# A Nanobody at the Surface of Ribosomal Protein uL13

The target was bacterial uL13, a protein of the large ribosomal subunit, and the binder was a 116-residue nanobody.

Target sequence: MNRTLHTVDATLLTPGRLASRIAGLLMGKHKPDYLPYTDCGDQVKVINTSAMKLNPKKLAVTEIKYHTLHPGGLKRRLAKTYTTQQLLRHAVNNMLPKNKLRDRMLKRLTIE

Starting nanobody: QVQLVESGGGLVQPRGSLRLSCAASGFIEEFDFVSWYRQAPGKEREMVSTIITFTDSTNYSDSVKGRFTISRDNAKNTVYLHMNSLKPEDTAVYYCNALDDDLNPWGQGTQVTVSS

In silico complex, binder last:
Amino acid sequence: MNRTLHTVDATLLTPGRLASRIAGLLMGKHKPDYLPYTDCGDQVKVINTSAMKLNPKKLAVTEIKYHTLHPGGLKRRLAKTYTTQQLLRHAVNNMLPKNKLRDRMLKRLTIE
Amino acid sequence: QVQLVESGGGLVQPRGSLRLSCAASGFIEEFDFVSWYRQAPGKEREMVSTIITFTDSTNYSDSVKGRFTISRDNAKNTVYLHMNSLKPEDTAVYYCNALDDDLNPWGQGTQVTVSS
């Protein structure tokens, strides 16, 4: 299985649009041998995240759920408190299939 | 709604060449992936080639590597499949497909027949 590295430019893209493109590459939807539940996707490096198109008003009211290791561990944190890289990684996580391969796909994502 | 229309299919001798065109009614670069698929009689549809619109990277199935080339012309909203060194095994209906997170339009197909 050969994995190719794709460099994706974040300039003037919203986190959602960018995450859609990244998720497609991580799943391998561009590859002729793509099969669901086969880890056939590629590596992705994202550049120019400082130029990503963000909506400050939306970030101020959007909540991101996360789990702690403690009992009662579901927490919520406003999107505005996250770095650009964290926001993008969260968006990609939400667009990947919820299966055993998701963590492996996310490990192939590098955000500069 | 984006419509895709394939053209350029036909009958060709072995080792011949054809160029398929996929014309889009909208902007082709708004999709993430534009692909050529083919379906031979009695077989499942298979992806032949893909172009990634936001990186210009291309992928090919092993059966066509070195013989087929995908390219695009954004000004004409058209994606091409240049097919060289054609074999009888390449006989199929060829389909253009575009994909983003929302839409997945398909063309109607164009027949390619390579005489045996």

Residues are numbered sequentially along each chain, not by an antibody scheme. Every structure here was predicted, and every verdict on binding was computed from those structures rather than measured.

The starting design lay across a target helix and the loop beyond it. In CDR1, D32 formed a salt bridge with target R21, while F33 covered target G24, L25, K29 and H30. In CDR2, T50 met target H30, I52 met L25 and H30, and F54 rested against V8, R21 and L25. Framework M47 lay against target K31 and P32, with S61 also on P32, and D101 of CDR3 touched target S20.

Each mutant carried one substitution in the incumbent, the best design up to that point, and was compared with it.

## 1. L99->D

L99->D was predicted to be favorable for binding. The CDR3 leucine had only grazed target K29, whereas aspartate formed a salt bridge with it. A carboxylate plausibly made a better neighbor for the positively charged lysine than a hydrocarbon did. This mutant became the incumbent.

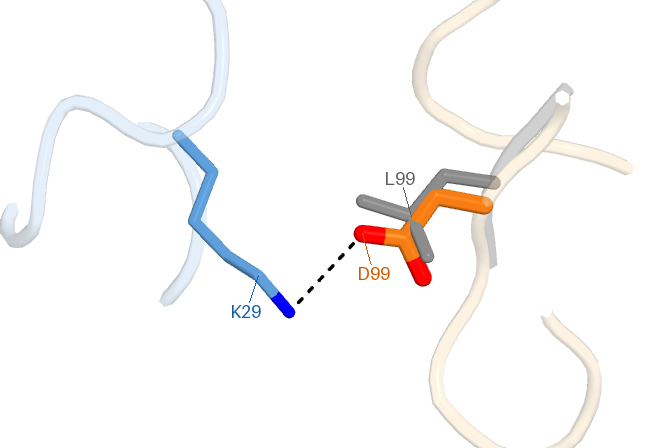
L99->D beside target K29, with the old side chain gray, the new one orange and target residues blue. Dashes in these pictures mark polar contacts in a single prediction; the text goes by what most predictions agree on, which may be fewer bonds.

## 2. T55->I

In the T55->I mutant, predicted recognition of the target was poorer than in the incumbent. The CDR2 threonine had brushed target strand residues H6 and T7, and isoleucine settled against H6. That closer contact did not explain the decline, though this peripheral position may prefer a small polar residue. T55 was kept.

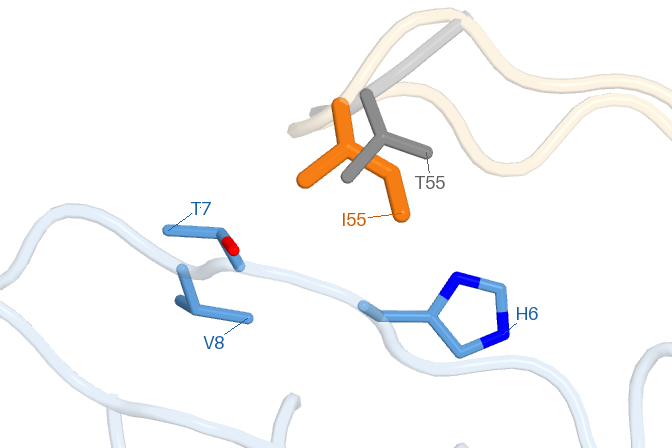
T55->I near target H6, T7 and V8.

## 3. D32->M

What D32->M produced was essentially unaltered binding in the model. In the incumbent, this CDR1 aspartate formed salt bridges with target R17 and R21. Methionine gave these up and lay against S20 and R21, while binder E30 picked up a salt bridge to R17. The new contacts may have offset the losses. D32 stayed.

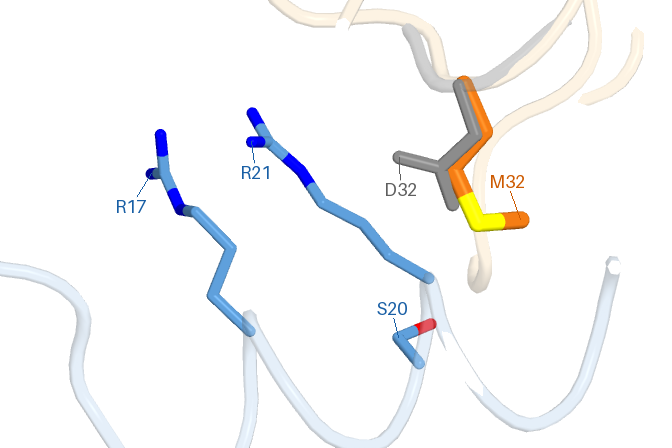
D32->M with target R17, S20 and R21.

## 4. D101->P

From what the model said, D101->P likely had little effect on binding. The CDR3 aspartate had rested on target S20, but proline found no lasting partner. Binder M47 also lost target K31, and D99 lost its salt bridge to K29. The contacts did not explain why this cost so little, and the incumbent was retained.

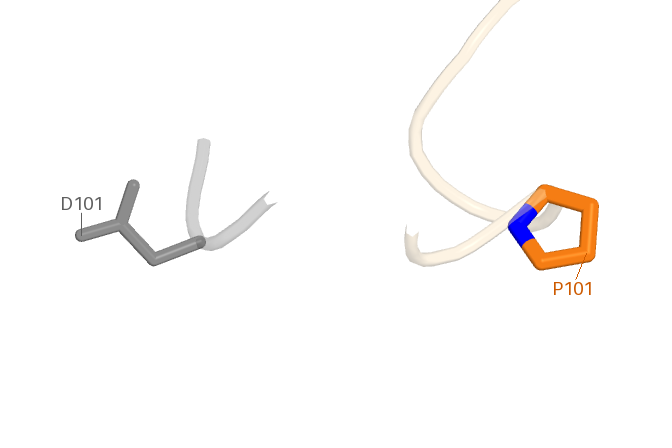
D101->P, with the old binder laid onto the new pose and no target residue near enough to draw.

## 5. I52->S

I52->S was computed to be strongly unfavorable. The CDR2 isoleucine had fitted against target L25 and H30, and with serine the nanobody could not be placed reliably. A short hydroxyl side chain probably supplied too little nonpolar surface to cover the leucine and the histidine ring. I52 was kept.

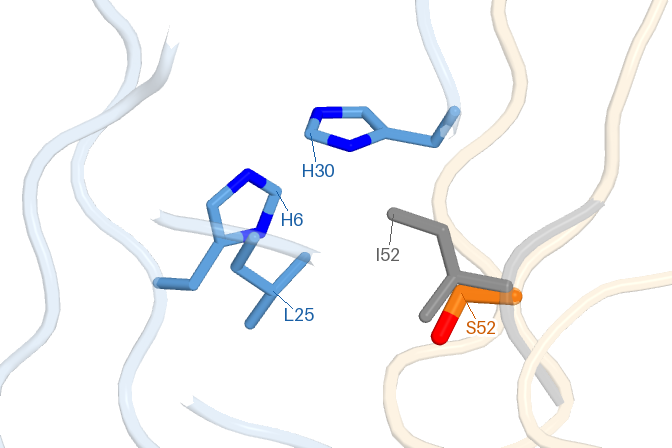
I52->S near target H6, L25 and H30, with the mutant laid onto the earlier design's pose.

## 6. D99->G

In the D99->G mutant, modelled recognition was far poorer than in the incumbent. Glycine removed the carboxylate that paired with target K29, and the binding arrangement became uncertain. Since mutant 4 had lost that salt bridge at little cost, the added flexibility of glycine may also have unsettled CDR3. D99 remained.

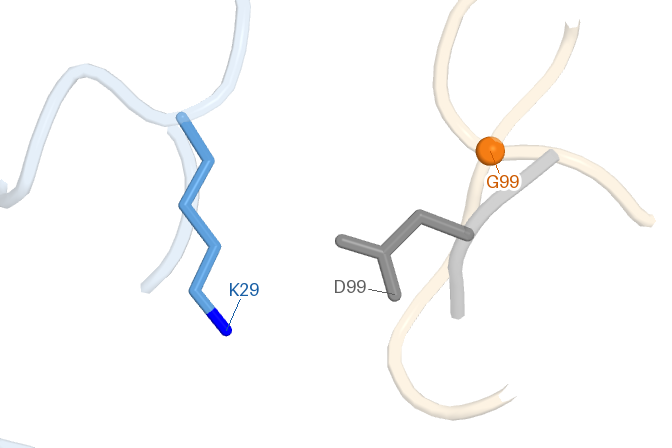
D99->G beside target K29.

## 7. D100->G

What D100->G produced was tighter predicted binding. This CDR3 aspartate had made only glancing contact with target R17. Glycine made no persistent contact, and binder D101 slipped away from target S20, so the contacts did not account for the gain. Glycine may have eased the loop's turn or removed a poorly used charge. The mutant became the incumbent, carrying D99 and G100.

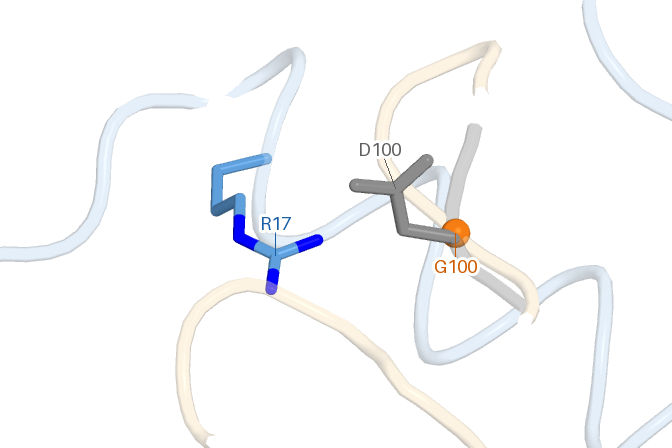
D100->G near target R17.

## 8. F33->N

According to the model, F33->N likely diminished binding greatly. The CDR1 phenylalanine had spanned target G24, L25, K29 and H30, where the helix gives way to the loop. Asparagine yielded no dependable model of the complex. Glycine's lack of a side chain leaves room for a broad ring, which a small polar amide presumably could not replace. F33 was kept.

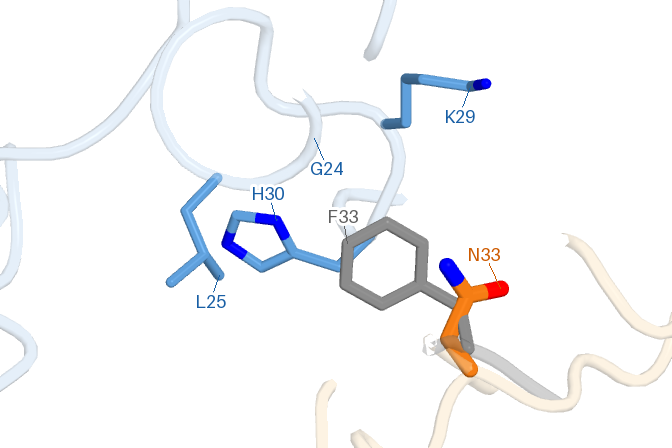
F33->N at target G24, L25, K29 and H30, with the mutant laid onto the earlier design's pose.

## 9. F54->V

For predicted binding, F54->V was strongly unfavorable. The CDR2 phenylalanine had reached from target V8 on the strand to R21 and L25 on the helix. With valine, the position of the nanobody was left in doubt. Valine is hydrophobic too, but was probably too short to span this patch. The incumbent stood.

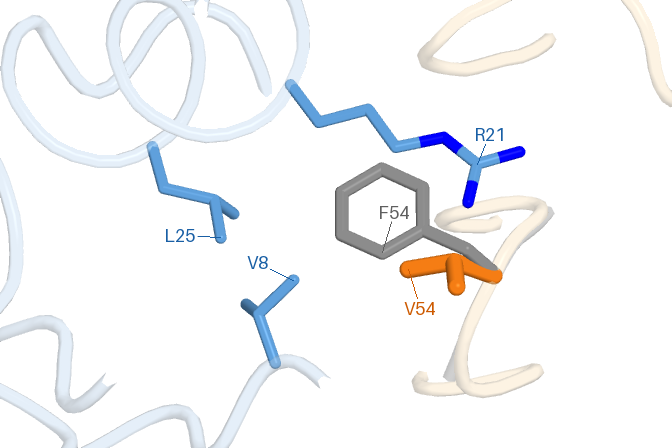
F54->V at target V8, R21 and L25, with the mutant laid onto the earlier design's pose.

## 10. I52->N

The I52->N mutant was predicted to recognize the target far less well than the incumbent. The isoleucine that lay against target L25 and H30 gave way to an amide, and no trustworthy arrangement emerged. Asparagine is closer to isoleucine in size than serine is, so the similar result suggested that nonpolar character mattered here. I52 stayed.

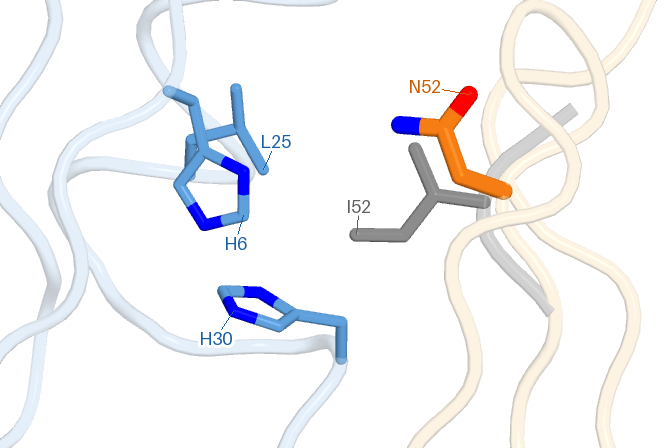
I52->N near target H6, L25 and H30, with the mutant laid onto the earlier design's pose.

## 11. D32->N

What D32->N produced was tighter binding in the model. Aspartate had formed salt bridges with target R17 and R21 and a hydrogen bond with S20. Asparagine stayed against R21 and hydrogen-bonded to R17, to S20 and to the backbone of S20. Binder D101 also gained a hydrogen bond to S20.

An amide can donate hydrogen bonds as well as accept them, which may have suited this stretch of helix better than a negative charge did. The mutant became the incumbent, carrying N32, D99 and G100.

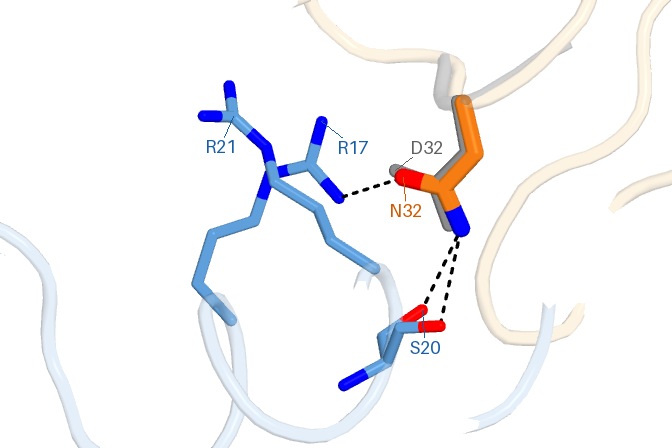
D32->N with target R17, S20 and R21.

## 12. T50->Y

Judging from the model, T50->Y likely weakened binding severely. The compact CDR2 threonine had sat against target H30, and with tyrosine the complex could not be modelled with confidence. Binder M47, F33 and I52 also surrounded that histidine, so there was probably no room for a large ring. T50 was kept.

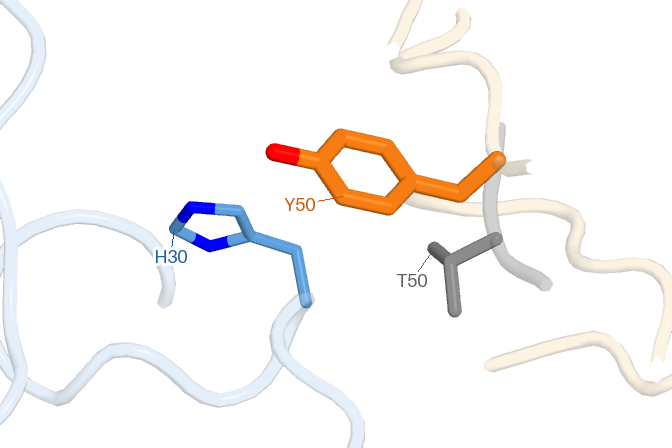
T50->Y beside target H30.

## 13. N32->Y

N32->Y was predicted to be highly unfavorable. Tyrosine lay against target S20 and R21 but made none of asparagine's hydrogen bonds to R17 and S20. Flexible methionine had matched aspartate here without such bonds, so the rigid bulk of the ring may have added to the penalty. N32 remained.

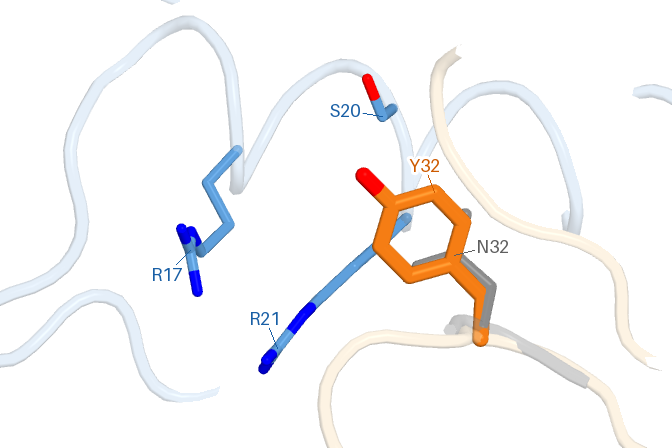
N32->Y with target R17, S20 and R21.

## 14. D101->G

In the D101->G mutant, computed recognition was about equal to the incumbent's. The aspartate's hydrogen bond to target S20 dwindled to a faint contact, while the backbone of binder G100 formed its own bond to that serine. Together with the proline result, this suggested that the side chain at 101 was dispensable. The incumbent was unchanged.

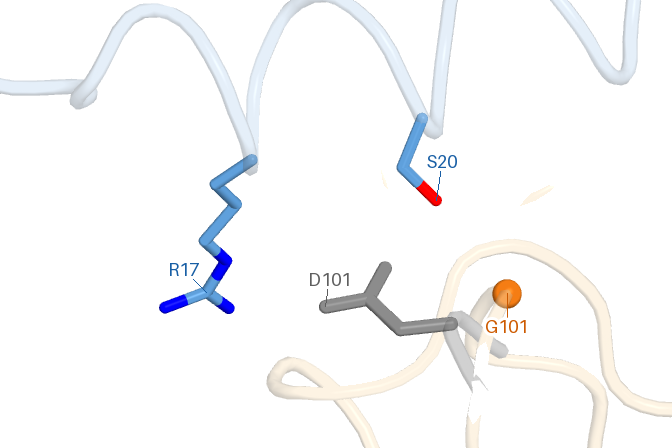
D101->G near target R17 and S20.

## 15. F33->I

What F33->I produced was weaker predicted binding. Isoleucine still reached target K29 and H30 but no longer covered G24 and L25. Elsewhere, binder I52 gained contact with target L25 and N59 with P32, while M47 lost H30. A smaller hydrophobic group appeared to do part of the ring's job, at less cost than asparagine had incurred. F33 stayed.

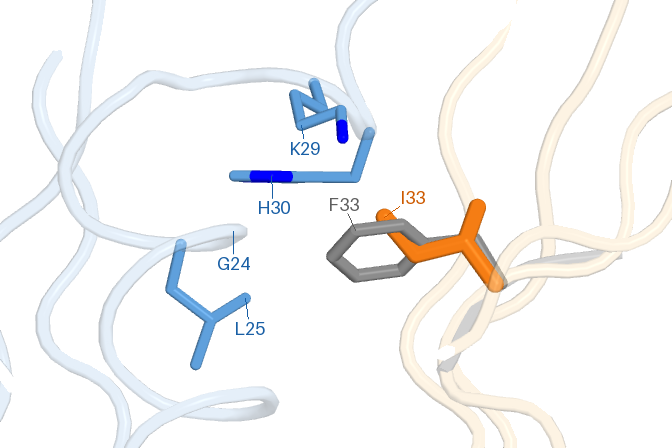
F33->I at target G24, L25, K29 and H30.

## 16. F54->A

The model indicated that F54->A likely diminished binding greatly. Alanine abandoned target V8 and L25 and scarcely reached R21. Binder F33 also lost G24 and L25, suggesting that the ring at 54 helped to seat its partner. New contacts from binder I52 to target L25, and from the E29 backbone to R21, evidently did not compensate. F54 was kept.

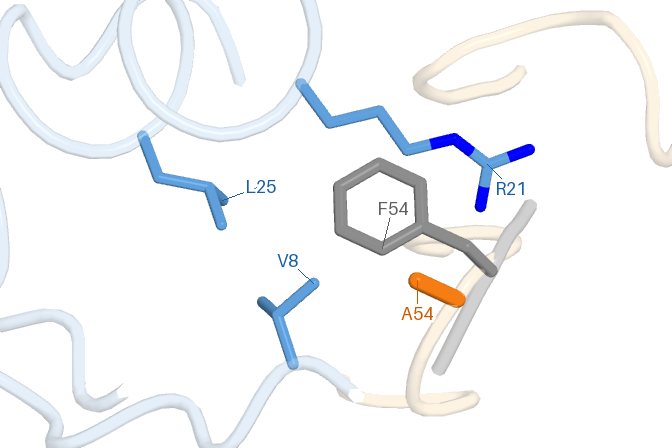
F54->A at target V8, R21 and L25.

## 17. F54->D

F54->D was strongly unfavorable in the prediction. Replacing the ring that covered target V8, R21 and L25 left the nanobody without a credible placement. Although aspartate might in principle pair with R21, it was probably too short and too polar for the neighboring valine and leucine. The incumbent stood.

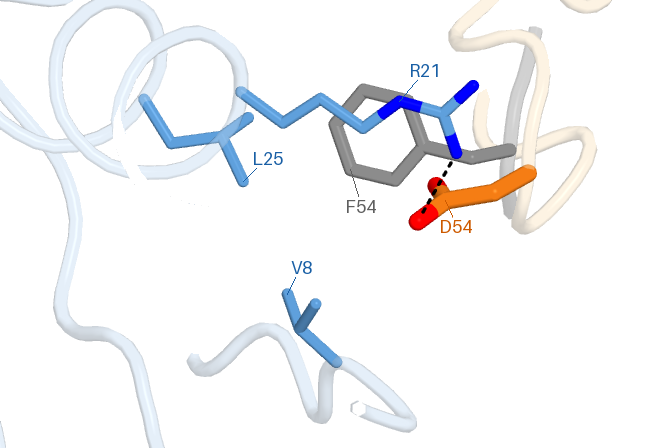
F54->D at target V8, R21 and L25.

## 18. F54->W

In the F54->W mutant, predicted recognition was far poorer than in the incumbent. Tryptophan still touched target V8, R21 and L25, and binder N59 gained contact with P32, so the contacts did not explain the drop. The larger indole may have fitted awkwardly where a phenyl ring sat comfortably. F54 remained.

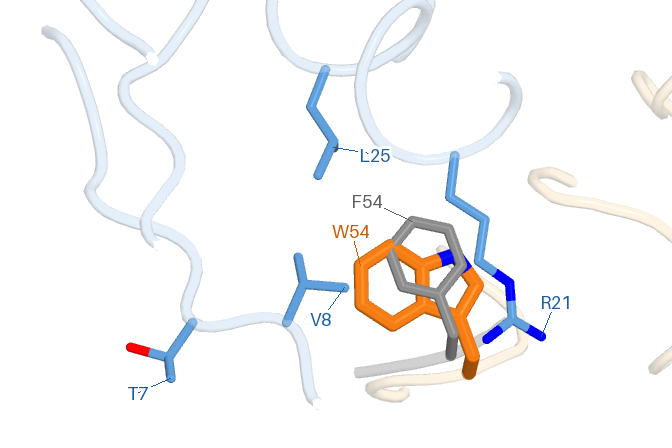
F54->W with target T7, V8, R21 and L25.

## 19. F54->V

What F54->V produced, now in the presence of N32, was much weaker predicted binding. Valine kept target R21 but lost V8 and L25, and binder F33 again withdrew from G24 and L25. Binder I52 gained target L25, N59 gained P32, and the E29 backbone hydrogen-bonded to R21. The resemblance to alanine supported the idea that a short side chain disturbed the whole hydrophobic cluster. F54 was kept.

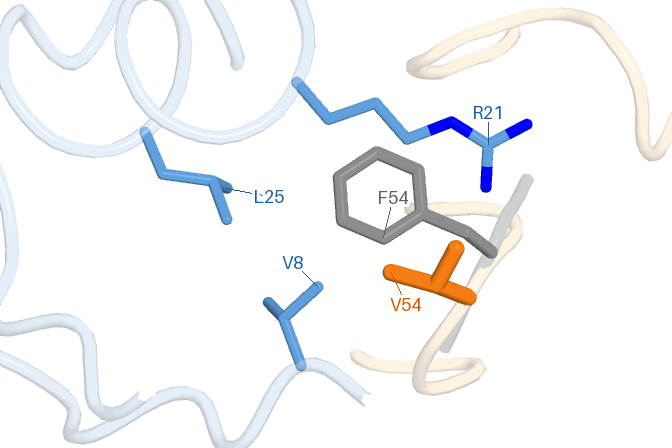
F54->V at target V8, R21 and L25.

## The Resulting Design

The best design overall was mutant 11, which combined L99->D, D100->G and D32->N. It was predicted to bind far better than the start, and its interface was modelled with confidence. It retained the original hydrophobic residues, and the backbones of binder E29 and E30 also hydrogen-bonded to target R17.

Final nanobody: QVQLVESGGGLVQPRGSLRLSCAASGFIEEFNFVSWYRQAPGKEREMVSTIITFTDSTNYSDSVKGRFTISRDNAKNTVYLHMNSLKPEDTAVYYCNADGDDLNPWGQGTQVTVSS

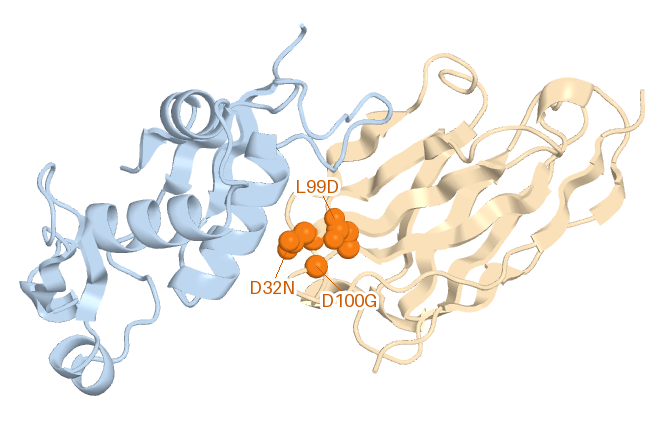
The whole final complex, with the target pale blue, the binder pale orange and side chains that differ from the start as orange spheres.

## What the Target Asked of a Binder

The predictions favored a closely fitted hydrophobic center. Binder F33 covered target G24, L25, K29 and H30, and F54 spanned V8, R21 and L25. Phenylalanine outperformed every replacement tried at either position, including the larger tryptophan at 54. Beside target H30, the models preferred nonpolar I52 and compact T50.

Around that center, they favored well-placed polar groups: asparagine at binder position 32 to hydrogen-bond with target R17 and S20, and aspartate at 99 opposite K29. Glycine was preferred to aspartate at 100, and position 101 was tolerant. An acid near a target arginine was thus not automatically an advantage.

The predictions argued against shrinking the rings at binder positions 33 and 54 or making them polar, and against serine or asparagine at 52. They also disfavored tyrosine at 32 or 50, isoleucine at 55 and glycine at 99.